Side-chain substitutions at a nanobody interface with a DjlA domain

A protein surface that mixes charges, hydrophobic side chains and exposed backbone asks several things of a binder at once: it must cover the nonpolar groups, replace the hydrogen bonds of displaced water and keep like charges apart. The site considered here, on a co-chaperone DjlA N-terminal domain-containing protein from Pseudomonadota, poses this problem to a nanobody. Every structure described, and every gain, loss or lack of change, is computed rather than measured.

Target sequence: MGEEVITLDTRLVMAASLIYMSSIDGTIAQQEWGQLKTVVGGDDDLLEAGLDYVRDTPLDKFLADAPALLNRDQRKCILLNVYDSLLSDGTIEPEEESLFDKFLEKFEFTRESIKNELDALFVKNNTKVIGI

Starting nanobody: QVQLQESGGGVVGPGGSLRLACAFSGKWASRLIIAWFRQTPGEERDFVAAISSDGSSTSYGDFVEGRFTITRDNAKNTVNLQMNFLKPEDTADYYCAAKEPIQETLYLEYWGQGTQVTVSS

Numbering runs sequentially along each chain and follows no antibody scheme. The nanobody meets the target's helices and loops mainly through its CDR3 loop, with help from CDR1. Each mutant is compared with the parent, the best design up to that point.

The first mutant is Lys27→Ser + Tyr107→Arg. Lys27 in CDR1 grazes target Asp52, while Tyr107 in CDR3 makes backbone-to-backbone hydrogen bonds with target Gly26 and Ile28. Computed binding goes down sharply. No reliable binding pose emerges, so contacts cannot explain the loss, and neither substitution can be singled out.

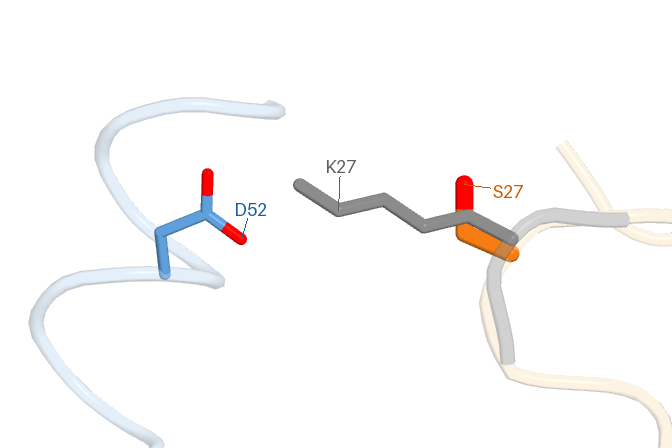
Lys27→Ser is placed on the parent's pose near target Asp52, with the old side chain gray, the new one orange and the target blue. Here and below, any dashes link polar atoms that lie close in one sampled model; the discussion ignores those that don't recur across predictions.

Arg31→Asp reverses a CDR1 charge that lies close to the positive Arg55 of a target helix. This mutant ranks better and becomes the parent. Asp31 makes no lasting contact in this model, so the gain probably reflects relief of repulsion between the two arginines.

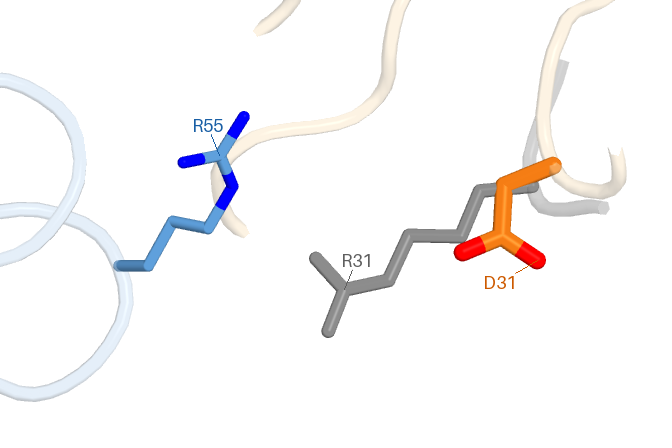
Arg31→Asp is shown beside target Arg55.

In Trp28→Tyr + Gln103→Arg, the CDR1 tryptophan rests against target Arg55, and the CDR3 glutamine touches target Val54 and hydrogen-bonds to the backbone of Val54 and Thr57. The ranking is essentially unchanged, and the parent stays. Tyr28 keeps the Arg55 contact, while Arg103 lies against Val54 and Arg55 without the hydrogen bonds, and binder Leu106 leaves target Ile28. The new packing may offset these losses.

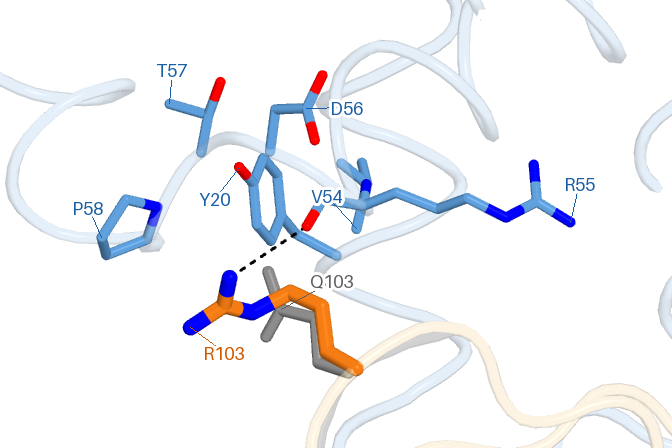
Gln103→Arg is shown with target Tyr20 and Val54 through Pro58.

Leu106→Asn + Tyr107→His alters a leucine that contacts target Ser23 and Ile28, along with the tyrosine paired to the target loop. The mutant ranks far worse. It cannot be placed on the target with confidence, although both mutants that replace Tyr107 share this result, suggesting that its ring may support the backbone pairing.

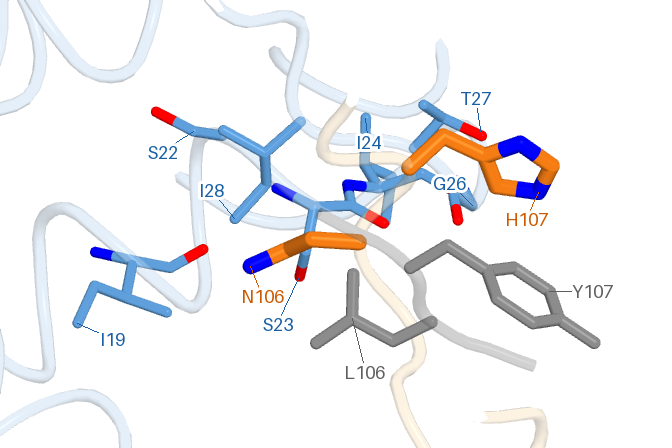
Leu106→Asn + Tyr107→His is placed on the parent's pose near target Ser23, Gly26 and Ile28.

Glu100→Met + Glu109→Met removes two CDR3 charges. Glu100 forms a salt bridge with target Arg55, and Glu109 lies against target Thr27 while pairing its backbone with Ile28 and Gln30. A large drop in computed binding follows. With no dependable pose, the cause could lie at either position.

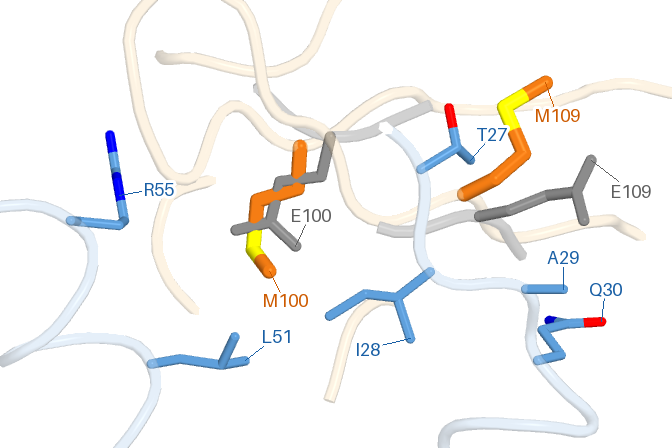
Glu100→Met + Glu109→Met is shown with target Thr27 through Gln30, Leu51 and Arg55.

Glu100→Leu + Tyr110→Phe changes the same salt-bridging glutamate and a CDR3 tyrosine that only brushes target Gln30. Computed binding goes up, and both substitutions are carried forward. Leu100 now packs against Arg55 and Phe110 against Gln30. In CDR1, Lys27 reaches target Glu48, and Trp28 moves from Arg55 to Glu48 and Leu51, while CDR3 gives up some packing with target Val54 and Ile28. Nonpolar contact along the arginine's hydrocarbon stem may stand in for the salt bridge, but the credit belongs to the pair.

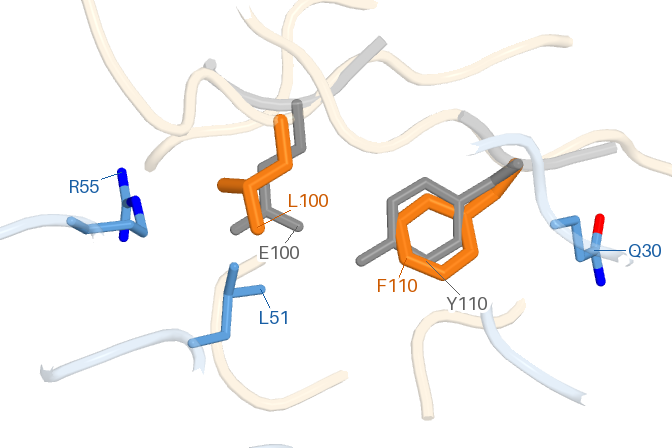
Glu100→Leu + Tyr110→Phe is shown with target Gln30, Leu51 and Arg55.

Next comes Lys27→His + Leu106→Asn. The lysine touches target Glu48 and forms a salt bridge with Asp52, and the leucine sits against target Ser23 and Gly26. The mutant ranks better and takes over as parent. His27 retains the Glu48 contact and hydrogen-bonds to Asp52, Asn106 keeps the leucine's packing and adds a hydrogen bond to the Ser23 backbone, and binder Trp28 gains target Trp33. The added bond plausibly helps, though it is not isolated. Tolerance of Asn106 here also points to His107 as the likelier cause of the earlier loss.

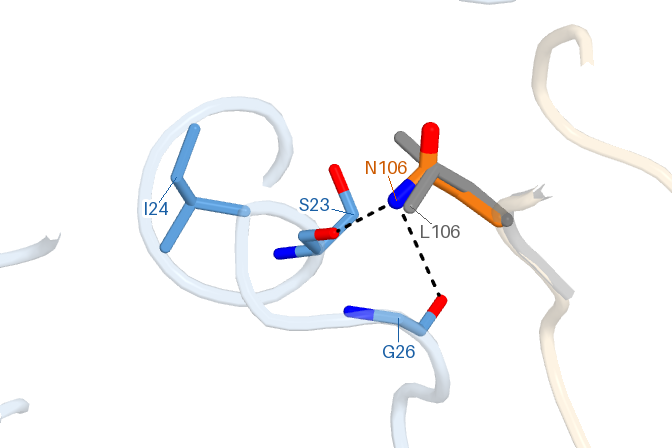
Leu106→Asn is shown with target Ser23, Ile24 and Gly26.

His27→Lys restores lysine in place of the histidine that contacts target Glu48 and Asp52. Computed binding holds roughly level, and the parent keeps His27. Lysine regains the Asp52 salt bridge, while binder Trp28 loses target Trp33. The two residues appear interchangeable, which implies that Asn106 supplies most of the preceding gain.

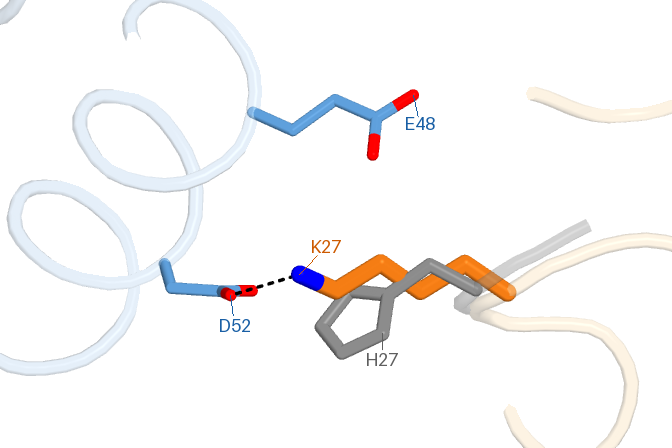
His27→Lys is shown with target Glu48 and Asp52.

Gln103→Leu replaces the amide that hydrogen-bonds to the backbone of target Val54 and Thr57. This mutant ranks worse. Leucine only skims target Tyr20, Val54, Arg55 and Thr57, apparently losing the bonds without the compensating packing that arginine may provide.

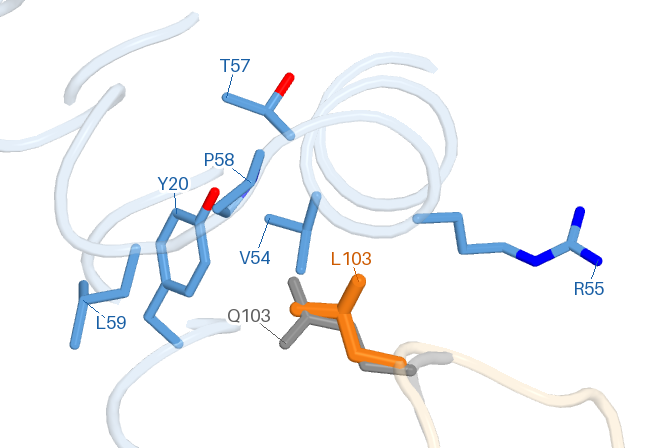
Gln103→Leu is shown among target residues including Tyr20, Val54, Arg55 and Thr57.

Leu100→Trp enlarges the side chain lying against target Arg55. Computed binding goes down steeply. Tryptophan touches both Leu51 and Arg55 of the target, and binder Ile102 gains target Val54, but the backbone of binder Pro101 loses its hydrogen bond to Arg55. The bulky ring probably displaces the loop, at a cost that extra contacts do not repay.

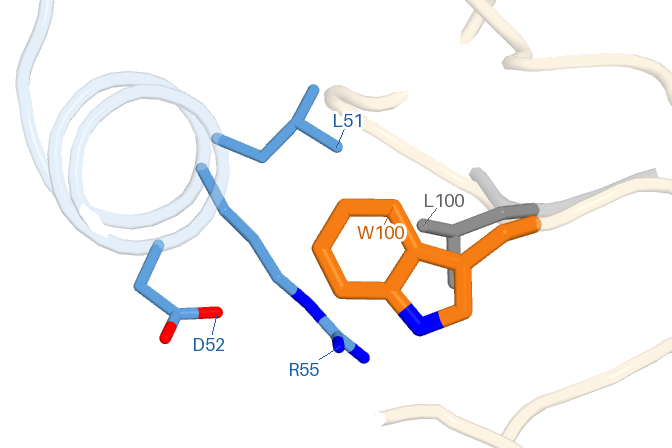
Leu100→Trp is shown with target Leu51, Asp52 and Arg55.

Ile102→Leu + Phe110→Thr involves an isoleucine seated on target Ile28 and Leu51 and the ring that covers target Gln30. The result ranks far worse than the parent. Leu102 keeps both contacts and adds Arg55, Thr110 scarcely reaches Gln30, and binder Gln103 switches a hydrogen bond from target Thr57 to Arg55. Either the missing ring or the altered branching at 102 could be responsible.

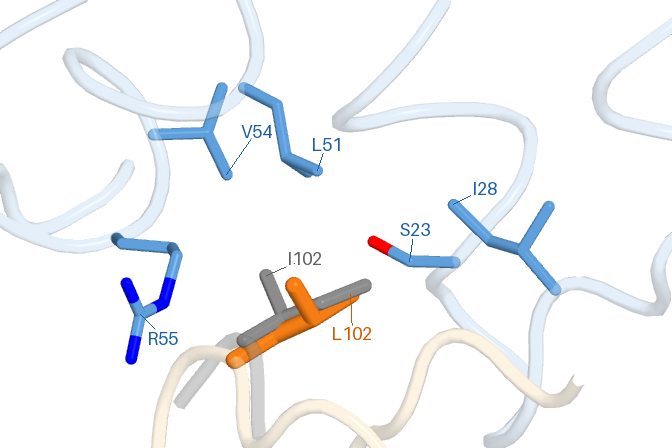
Ile102→Leu is shown with target Ser23, Ile28, Leu51, Val54 and Arg55.

Leu100→Glu + Phe110→Asn puts polar groups where the parent packs against target Arg55 and Gln30. Computed binding falls a long way, and no credible pose is found. Since earlier parents accommodate Glu100, suspicion rests more on the loss of the aromatic ring at 110.

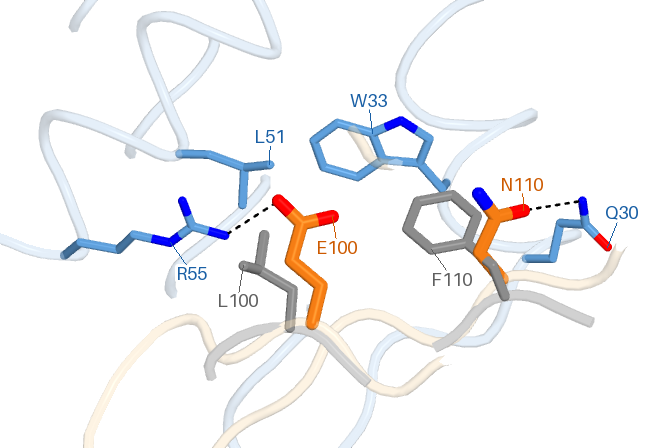
Leu100→Glu + Phe110→Asn is shown with target Gln30, Trp33, Leu51 and Arg55.

In Trp28→Phe + Pro101→Gly, the tryptophan contacts target Trp33, Glu48 and Leu51 and hydrogen-bonds to Asp52, while the proline backbone bonds to target Arg55. The mutant ranks worse. Phe28 touches Glu48, Leu51 and Asp52 but lacks the hydrogen bond and the Trp33 contact, whereas Gly101 preserves the backbone bond. The smaller ring, a more flexible loop or both may account for the decline.

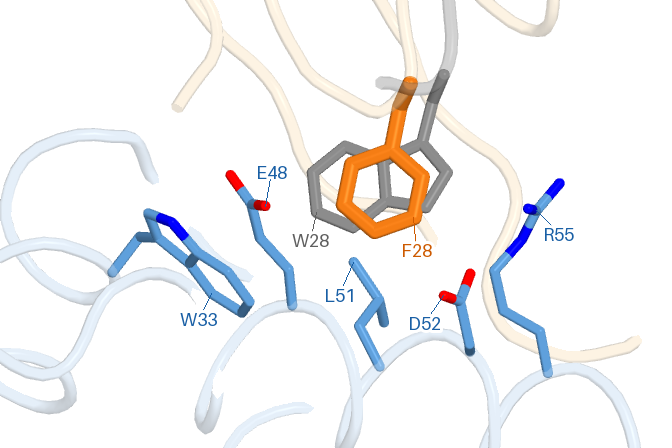
Trp28→Phe is shown with target Trp33, Glu48, Leu51, Asp52 and Arg55.

Asp31→Tyr + Leu100→Asp changes two partners of target Arg55: the aspartate, which forms a salt bridge with it in this parent, and the leucine alongside it. Computed binding goes down greatly. The pose is too uncertain to show why, but an acid at 100 seems unable to replace that combination.

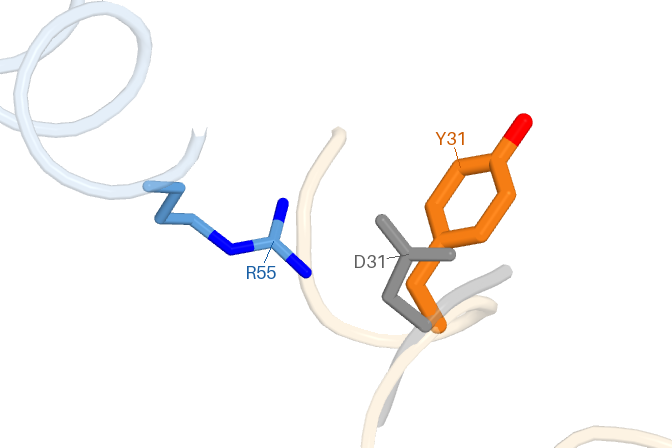
Asp31→Tyr is placed on the parent's pose beside target Arg55.

His27→Thr + Asn106→Gln exchanges the histidine at target Glu48 and Asp52 and the asparagine at target Ser23 and Gly26. The mutant ranks about equal to the parent, which is retained. Thr27 hydrogen-bonds to Glu48, and Gln106 reproduces the asparagine's contacts, suggesting that either amide can reach the Ser23 backbone.

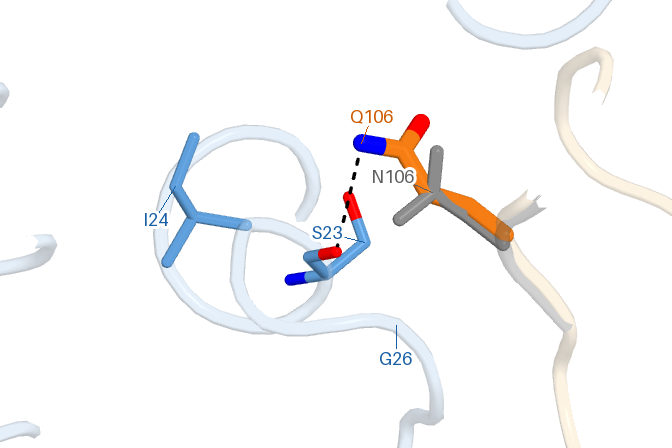
Asn106→Gln is shown with target Ser23, Ile24 and Gly26.

The best design overall carries Lys27→His + Arg31→Asp + Glu100→Leu + Leu106→Asn + Tyr110→Phe. It ranks far better than the starting nanobody, and its interface is predicted with moderate confidence.

Final nanobody: QVQLQESGGGVVGPGGSLRLACAFSGHWASDLIIAWFRQTPGEERDFVAAISSDGSSTSYGDFVEGRFTITRDNAKNTVNLQMNFLKPEDTADYYCAAKLPIQETNYLEFWGQGTQVTVSS

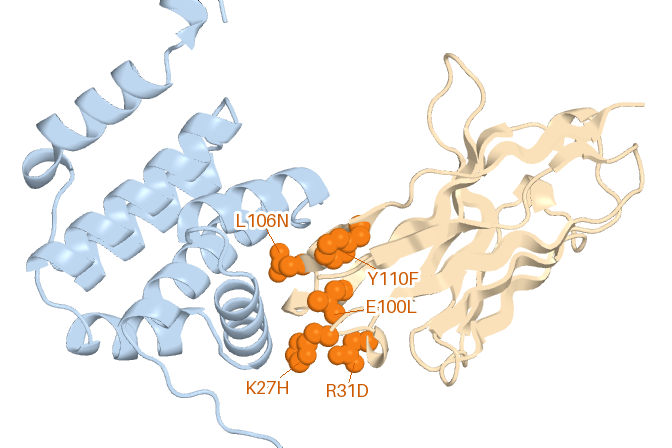
The final complex is shown with the target pale blue, the binder pale orange and the side chains that differ from the start as orange spheres.

The predictions favor a binder whose CDR3 pairs its backbone, at Tyr107 and Glu109, with the target stretch from Gly26 to Gln30, while Ile102 and Leu108 cover the hydrophobic target residues Ile28, Trp33 and Leu51. They favor amides at binder positions 103 and 106 to meet exposed backbone, and probably an aromatic ring at 110. Target Arg55 is best served by an acid at binder position 31, a medium-sized nonpolar residue at 100 and the backbone of Pro101. In CDR1, tryptophan suits position 28, while position 27 accepts several polar partners for target Glu48 and Asp52.

Single substitutions argue against arginine at binder position 31, tryptophan at 100 and leucine at 103. Paired substitutions, whose evidence is less direct, warn that replacing Tyr107 or putting a small polar residue at 110 is likely to lower computed binding.